Designing a nanobody against an Alicyclobacillus UspA domain-containing protein

Target sequence: MERIVVAVDGSETRKLVSMVNTLMDRFEEAELIAIYVSPAETLRFGNVPEHYEQALVERLREHVTHTLWHRLGNRVQFYNERGHPVHTICRAAVKLGANLIVIGSHTQGAVDRMLLGSTSQGVVHRSEIPVLVVKES

Starting nanobody, numbered sequentially along the chain: QVQLQESGGGLVQAGGSLRLSCAASGNVSSIHLAGWYRQAPGKEREFVAGILGIFTDYADSVKGRFTISRDNAKNTVYLQMNSLKPEDTAVYYCAASFDDSGRVYWGQGTQVTVSS

Predicted structure:
């Protein structure tokens, strides 16, 4: 196990973080890449700057590296790309040489009794790489 | 069709409060990245507040007075506006993306008028 990708959106549960920590402790040589996918469309209102989206993404990057996985040090990196969530996670995981994709069962704190949220369901169906879905309740 | 519907606007005296709601409907998944913008007469549309997961950001002019929040069970984003000033008078728009697409959708807007 050389590289693990975890999909993030700012709503990571304790169960997701704990599972990633367990994997990283077992695979001491592995790197973690946290991926956030920005919307394909940017907000465009003439002179309205994109700074609020960039500020939120920067806060997520800092959260990943300084809060969630601070203990991993240089073994964790943050990757951000704009696109469709499912397509971008799957394509980026292949490009980055990931051996495993880790994703929560629901993104953004969804609470219905569906088995999987739309992003995790799509990644499971599309991915050429093994997917670990962490059930969040 | 994805629709965002704002509600909660109205007329309020300076110093008062309003709570705006932005409900997502149609064939949509969970809200991903969301925000509030406003446009006063004769001015350009400006950013007010944004939310991604647990993270929020605010324009300097509203920081400390406005709070953005979300209720994922209702697929709804809120803007609590306190200590309102006449300068806050504008049409308020919500914008959101959803976790099953890369598109951004806009509501039709709700009028907020703050009398002095």
């Amino acid at each position: 196990m050389e590289r693990i990708v975890v999909a993030v959106d700012g709503s990571e549960t304790r169960k997701l973080v704990s599972m990633v920590n367990t994997l990283m402790d077992r695979f001491e040589e592995a790197e973690l890449i946290a991926i956030y996918v920005s919307p394909a469309e940017t907000l465009r209102f003439g002179n309205v700057p994109e700074h609020y989206e960039q500020a939120l993404v920067e806060r997520l990057r800092e959260h990943v590296t300084h809060t969630l996985w601070h203990r991993l040090g240089n073994r964790v990196q943050f990757y951000n790309e704009r696109g469709h969530p499912v397509h971008t996670i799957c394509r980026a995981a292949v490009k980055l040489g990931a051996n495993l994709i880790v994703i929560g069962s629901h993104t953004q704190g969804a609470v219905d009794r569906m088995l999987l949220g739309s992003t995790s369901q799509g990644v499971v169906h599309r991915s050429e790489i093994p997917v670990l879905v962490v059930k969040e309740s | 069709q994805v629709q965002l519907q704002e509600s909660g606007g109205g007329l309020v005296q300076a110093g008062g409060s309003l709570r705006l709601s932005c409900a997502a409907s149609g064939n949509v998944s969970s809200i991903h990245l969301a925000g509030w913008y406003r446009q006063a007469p004769g001015k350009e549309r400006e950013f007010v507040a944004g939310i991604l997961g647990i993270f929020t950001d605010y324009a300097d002019s509203v920081k400390g007075r406005f709070t953005i929040s979300r209720d994922n069970a209702k697929n709804t984003v809120y803007l609590q506006m306190n200590s309102l000033k006449p300068e806050d008078t504008a049409v308020y728009y919500c914008a959101a993306s959803f976790d099953d697409s890369g598109r951004v959708y806009w509501g039709q807007g709700t009028q907020v008028t703050v009398s002095s």

Every structure and outcome here is computed, and none has been confirmed by experiment.

1. If we make Gly53Asn in the binder's CDR2, do we lose predicted affinity? Yes, it falls. The glycine's backbone hydrogen-bonds to target Gln108, whereas asparagine gives up that bond and rests against target Gly10 and Ser11. Neighboring binder residues Ile54 and Phe55 both lose hold of Gly10, suggesting that the added side chain crowds a closely fitted loop.

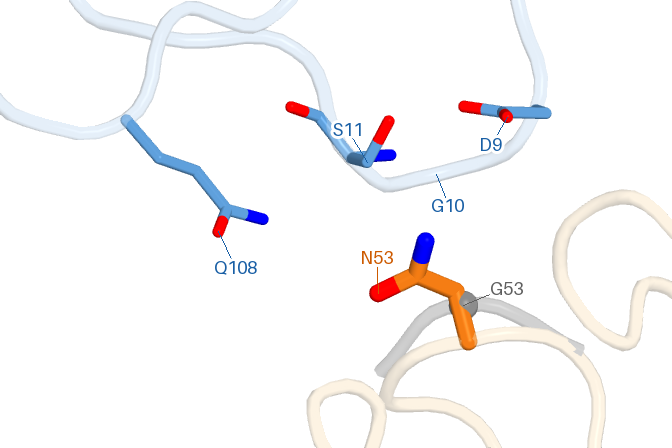
Gly53Asn beside target Asp9, Gly10, Ser11 and Gln108, with the old side chain gray, the new one orange and target residues blue. Only one of the repeated predictions is pictured each time, with dashes for its possible hydrogen bonds; only those that persist from model to model count as bonds in the text.

2. Say we engineer Ser30Gly into CDR1: gain, loss, or no real change in predicted binding? No real change. Serine only grazes target Thr107 and Ala110, and glycine makes no lasting contact, so this side chain seems to contribute little. The starting design remains the best so far.

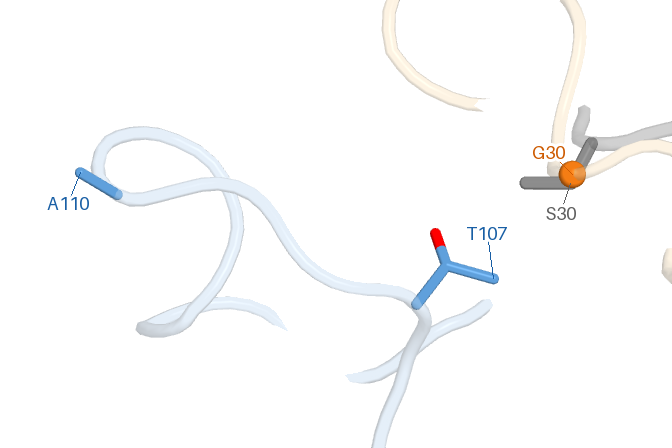
Ser30Gly near target Thr107 and Ala110.

3. Is a design with Phe55Glu and Thr56Trp in CDR2 predicted to bind less well than the best design so far? Yes, far less well, and it cannot be placed reliably on the target. Previously, binder Phe55 lay against target Gly10, Arg59, Leu60 and His63, while the backbone of binder Thr56 hydrogen-bonded to Arg59. Trading the ring for a charge may be costly, but so may the bulky tryptophan.

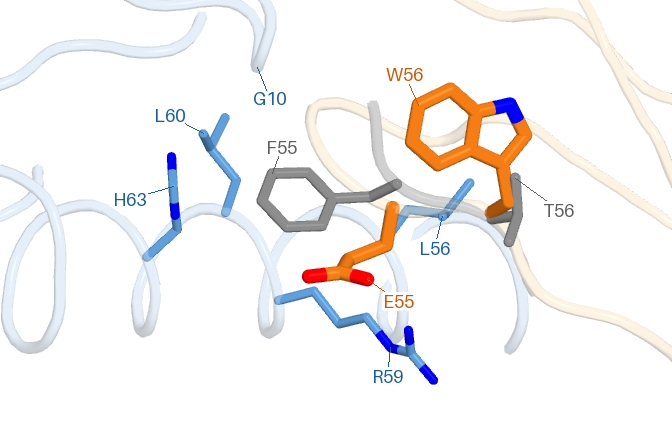
Phe55Glu and Thr56Trp laid onto the earlier design's pose, with target Gly10, Leu56, Arg59, Leu60 and His63.

4. What is Ser29Gly in CDR1 likely to do to binding? It is predicted to enhance it, and the change is carried forward. Both residues merely brush target Ser118. Elsewhere, binder Tyr37 gains a hydrogen bond to the backbone of target Leu43, while CDR3 loses bonds to target Thr107 and Glu41. These contacts do not explain the gain, though glycine may let the loop settle more comfortably.

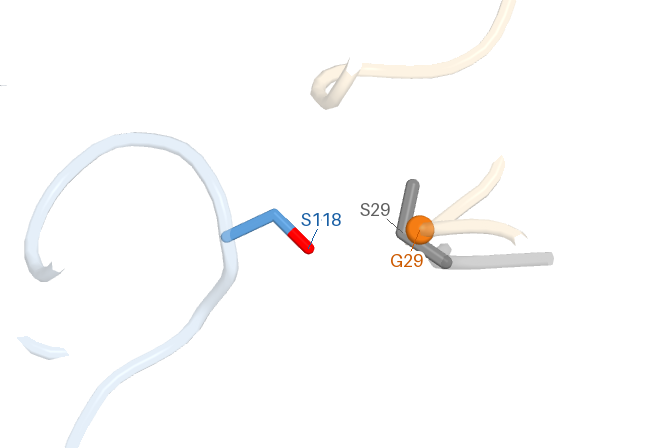
Ser29Gly near target Ser118.

5. If we make Phe55Trp in CDR2, does predicted affinity drop? Yes, sharply. Phenylalanine fits against Arg59, Leu60 and His63 on a target helix, and tryptophan keeps Arg59 and His63 but loses Leu60. The larger ring probably cannot reach the hydrophobic part of this site, so being aromatic is not enough.

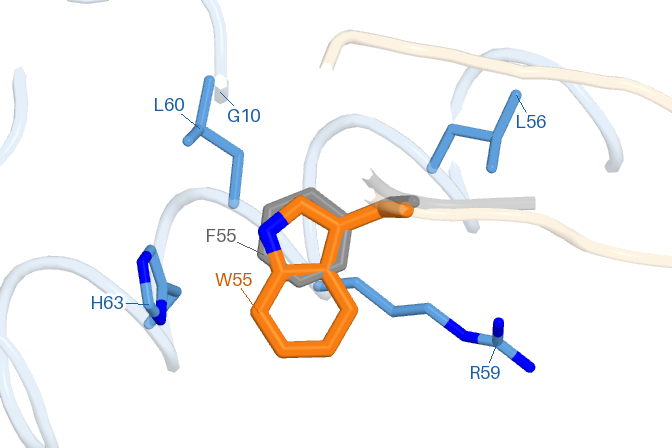
Phe55Trp with target Gly10, Leu56, Arg59, Leu60 and His63.

6. Say we put His32Asn into CDR1 and Asp100Ser into CDR3: is the prediction a gain, a loss, or no real change? A gain, and both changes are kept. In the preceding best design, histidine simply leans on target Tyr36. Asparagine also hydrogen-bonds to Tyr36 and to the backbone of target Val37, as histidine did in the starting design. Binder position 100 bonds to target His84 through its backbone either way. The small amide appears well suited to the target's strand, though the credit cannot be divided between the changes.

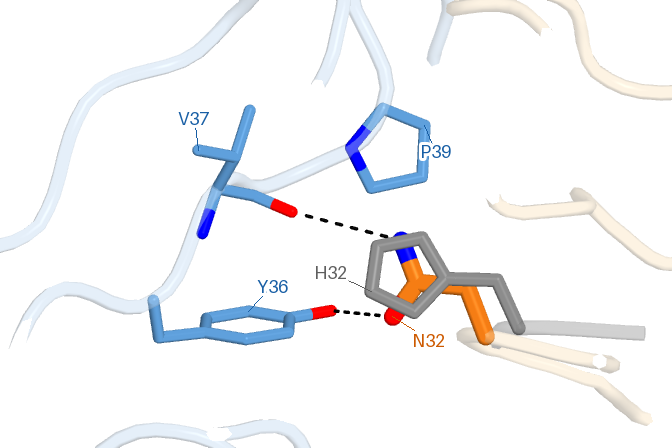
His32Asn beside target Tyr36, Val37 and Pro39.

7. Does a design with Val28Met and Asn32Asp in CDR1, plus Ser97Asp in CDR3, bind less well in the prediction than the best design so far? Yes, much less well. Binder position 28 stays clear of the target, and position 97 still touches target Pro39. Asp32 keeps its hold on target Tyr36 but loses the bond to the Val37 backbone, plausibly because a carboxylate cannot donate a hydrogen bond as an amide can. Partly burying new negative charges may also hurt, but no change is tested alone.

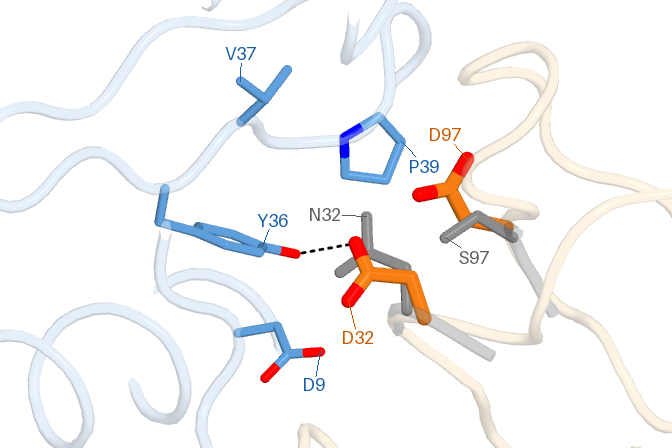
Asn32Asp and Ser97Asp with target Asp9, Tyr36, Val37 and Pro39.

8. What would Leu33Ala in CDR1 be expected to do to binding? Diminish it. Leucine fills space against target Pro39 and Glu53, while alanine only just reaches target Tyr36. Binder Asn32 also loses contact with Tyr36, and binder Asp99 loses its hydrogen bond to target Thr119. A methyl group seems too small to support this part of the interface.

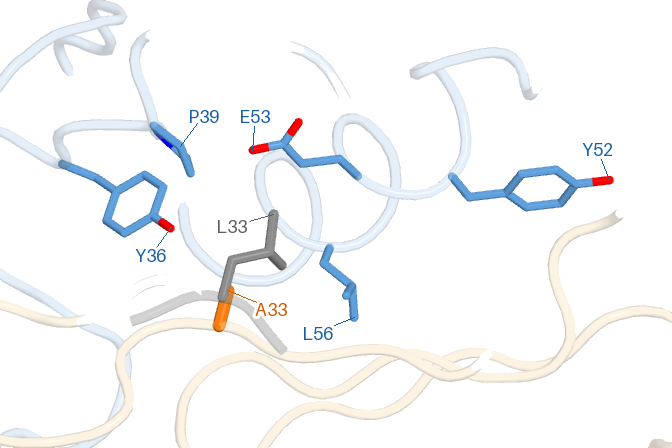
Leu33Ala among target Tyr36, Pro39, Tyr52, Glu53 and Leu56.

9. If we make Ile54Arg in CDR2 and Gly102Asp in CDR3, do we lose predicted affinity? No, it holds about level, and the best design so far stands. Arginine keeps the backbone bond to target Gly10 and adds hydrogen bonds to the backbones of Gly10 and Glu12. Aspartate keeps the backbone bond to target Ala40, loses the one to Glu41, and nestles against Ala40, Gly83 and His84. The new contacts may only repay the cost of taking charged groups out of water, or the changes may offset each other.

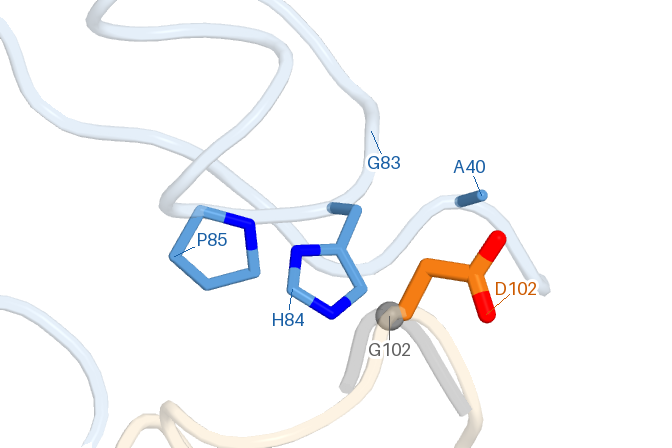
Gly102Asp beside target Ala40, Gly83, His84 and Pro85.

10. Say we engineer Leu52Asp, Gly53Phe and Phe55Tyr into CDR2: should we expect a gain, a loss, or no real change? A large predicted loss, with no dependable binding arrangement. Binder Leu52 had occupied a hydrophobic patch formed by target Tyr36, Leu56, Val57 and Leu60, a poor setting for a charge. Phenylalanine adds bulk where glycine skimmed target Asp9, Gly10 and Ser11, and tyrosine adds a hydroxyl to the ring beside target Leu60. Any of these could be responsible.

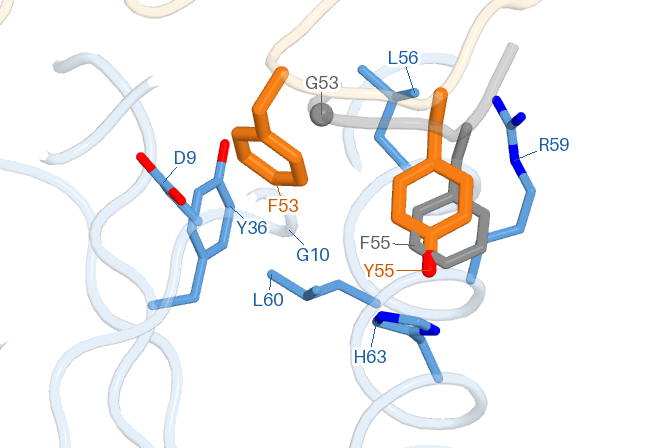
Phe55Tyr and Gly53Phe with target Asp9, Gly10, Tyr36, Leu56, Arg59, Leu60 and His63.

11. Is a design with Leu33Val in CDR1, Gly50Val in CDR2 and Ser101Asp in CDR3 predicted to bind less well than the best design so far? No, it is predicted to bind better, and all three changes carry forward. Val33 keeps target Pro39 and exchanges Glu53 for the hydrophobic Leu43. Val50 presses against target Tyr52 and Leu56, which glycine hardly reached, although binder Tyr37 and Asp57 lose contact with those residues, respectively. Position 101 still only brushes target His84 and Pro85. Better hydrophobic filling is a plausible reason, though neither valine is tested separately.

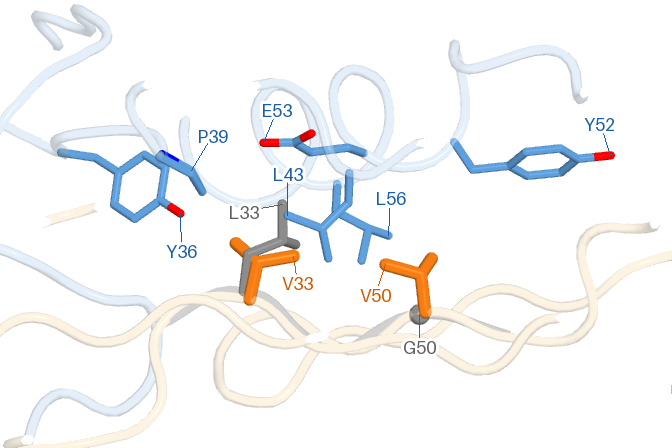
Leu33Val and Gly50Val among target Tyr36, Pro39, Leu43, Tyr52, Glu53 and Leu56.

12. What is Gly29Ser in CDR1 likely to do to binding? It is predicted to weaken it. The light touch on target Ser118 is unchanged, but binder Val50 loses target Tyr52, and binder Asp99 loses its bond to target Thr119 and sits near the like-charged target Asp9. Glycine has now outperformed serine in two backgrounds, apparently through an indirect effect on how the binder sits.

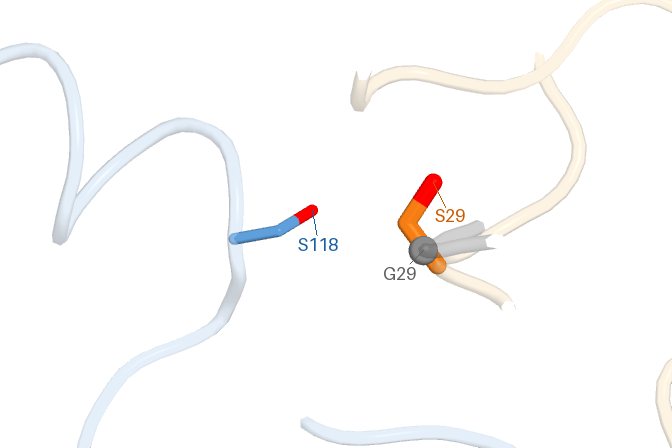
Gly29Ser near target Ser118.

13. If we make Gly29Leu in CDR1 with Thr56Pro and Asp57Trp in CDR2, do we lose predicted affinity? Yes, a great deal. Leucine scarcely meets target Ser118, proline retains the backbone bond to target Arg59, and tryptophan lies against target Tyr52, which aspartate only grazed. However, binder Arg45 and Tyr93 lose target Phe45, binder Leu52 loses target Val57, and binder Asp99 approaches target Asp9. Together the changes seem to disturb the wider fit by more than the new ring can repay.

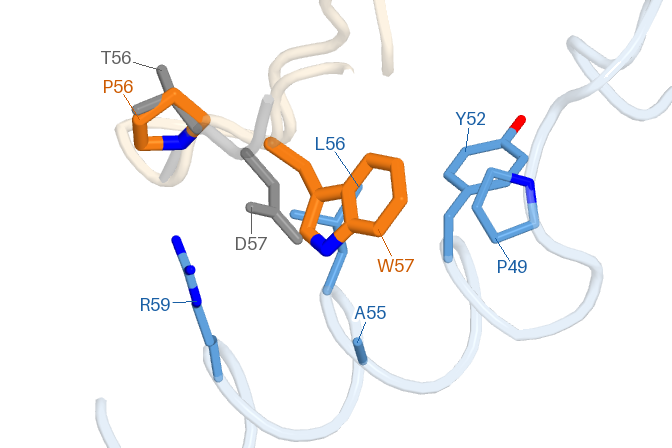
Asp57Trp and Thr56Pro with target Pro49, Tyr52, Ala55, Leu56 and Arg59.

14. Say we introduce Asp101Asn into CDR3: gain, loss, or no real change in modelled binding? No real change, so aspartate stays. Both side chains sit at the fringe of target His84 and Pro85, and a new backbone bond from binder Gly29 to target Gln108 brings no clear benefit. The negative charge at position 101 therefore seems dispensable.

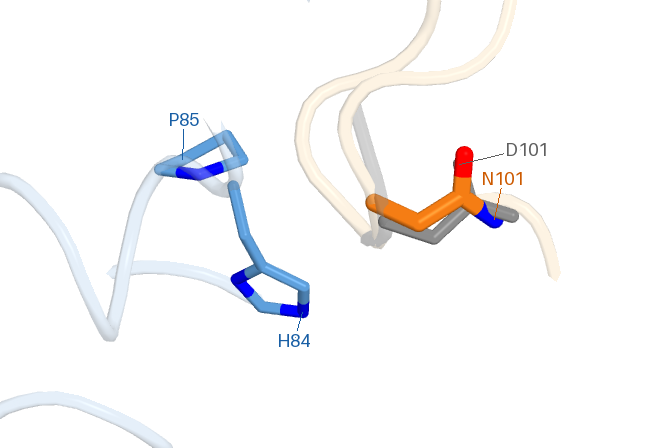
Asp101Asn near target His84 and Pro85.

15. Would a design with Ser30Thr in CDR1 and Leu52Asp and Asp57Gly in CDR2 be expected to bind less well than the best design so far? Yes, far less well, and its position on the target is uncertain. Binder Ser30 and Asp57 made only glancing contacts, whereas Leu52 was seated against target Tyr36, Leu56 and Val57. Both designs containing Leu52Asp fare very poorly, making a charge in this hydrophobic patch the leading suspect, although it never appears alone.

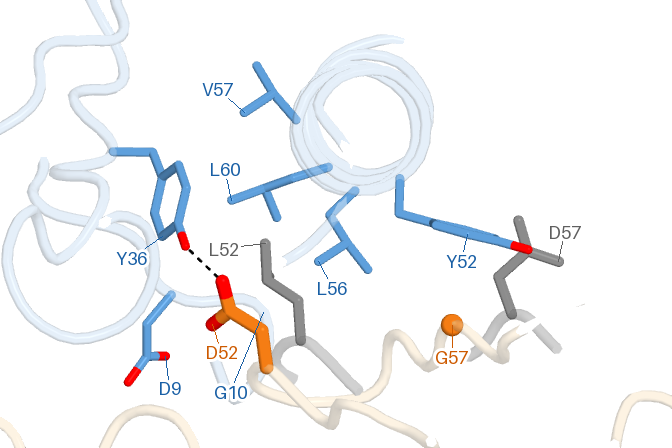
Leu52Asp and Asp57Gly with target Asp9, Gly10, Tyr36, Tyr52, Leu56, Val57 and Leu60.

16. What are Gly29Thr in CDR1 and Ser100Asp and Gly102Leu in CDR3 likely to do to binding? They are predicted to diminish it greatly. Threonine makes fuller contact with target Ser118, and leucine rests against target Ala40, Gly83 and His84. Yet the backbone bonds from binder position 100 to His84 and from position 102 to Ala40 disappear, and contacts with target Val57 and Phe45 are lost elsewhere. The larger side chains may displace the loops, but their individual effects are unresolved.

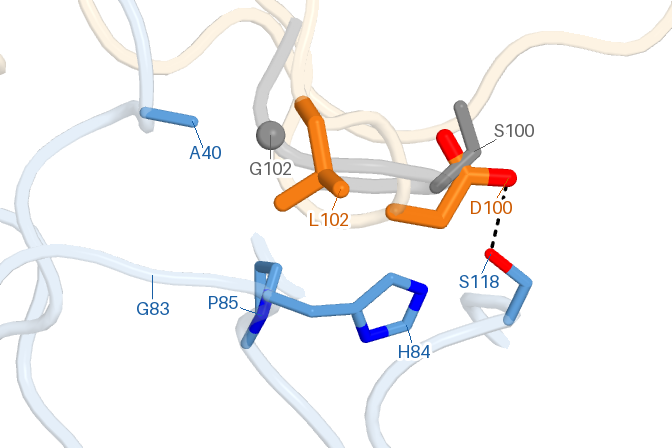
Gly102Leu and Ser100Asp with target Ala40, Gly83, His84, Pro85 and Ser118.

The best design overall is design 11, which carries Ser29Gly, His32Asn, Leu33Val, Gly50Val, Asp100Ser and Ser101Asp. It is predicted to bind far better than the starting nanobody, with a confidently modelled interface.

Final sequence: QVQLQESGGGLVQAGGSLRLSCAASGNVGSINVAGWYRQAPGKEREFVAVILGIFTDYADSVKGRFTISRDNAKNTVYLQMNSLKPEDTAVYYCAASFDSDGRVYWGQGTQVTVSS

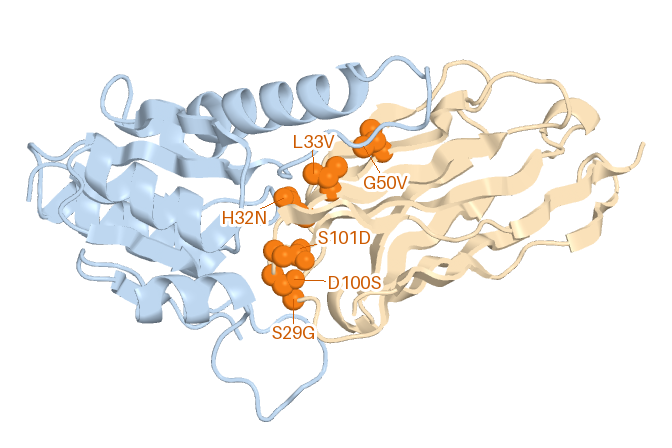
The whole final complex, with the target pale blue, the binder pale orange and side chains that differ from the start shown as orange spheres.

Against this target, the predictions favor closely fitted hydrophobic side chains along the helix from Tyr52 to His63. In the binder, that means Val50 against target Tyr52 and Leu56, Leu52 against target Tyr36, Leu56 and Val57, and Phe55 against target Arg59, Leu60 and His63. Binder position 33 suits a side chain larger than alanine, such as valine, beside target Pro39 and Leu43. Binder Tyr37, Arg45, Tyr93 and Trp106 extend the interface around target Phe45, though none is varied here.

The favored polar contacts include an amide at binder position 32 for target Tyr36 and Val37, and binder Asp99 bonding to target Thr119. Backbone bonds from binder positions 54, 56, 100 and 102 reach target Gly10, Arg59, His84 and Ala40, respectively. Glycine is preferred at binder positions 29 and 53, while positions 30 and 101 tolerate the small changes tried.

The predictions argue against tryptophan at binder position 55, alanine at 33, asparagine at 53 and serine at 29. Less certainly, since they appear only in combinations, they disfavor aspartate at 32, 52 or 97 and leucine at 102. Above all, they discourage extra bulk that gains a local contact while disturbing the backbone bonds and hydrophobic fit around it.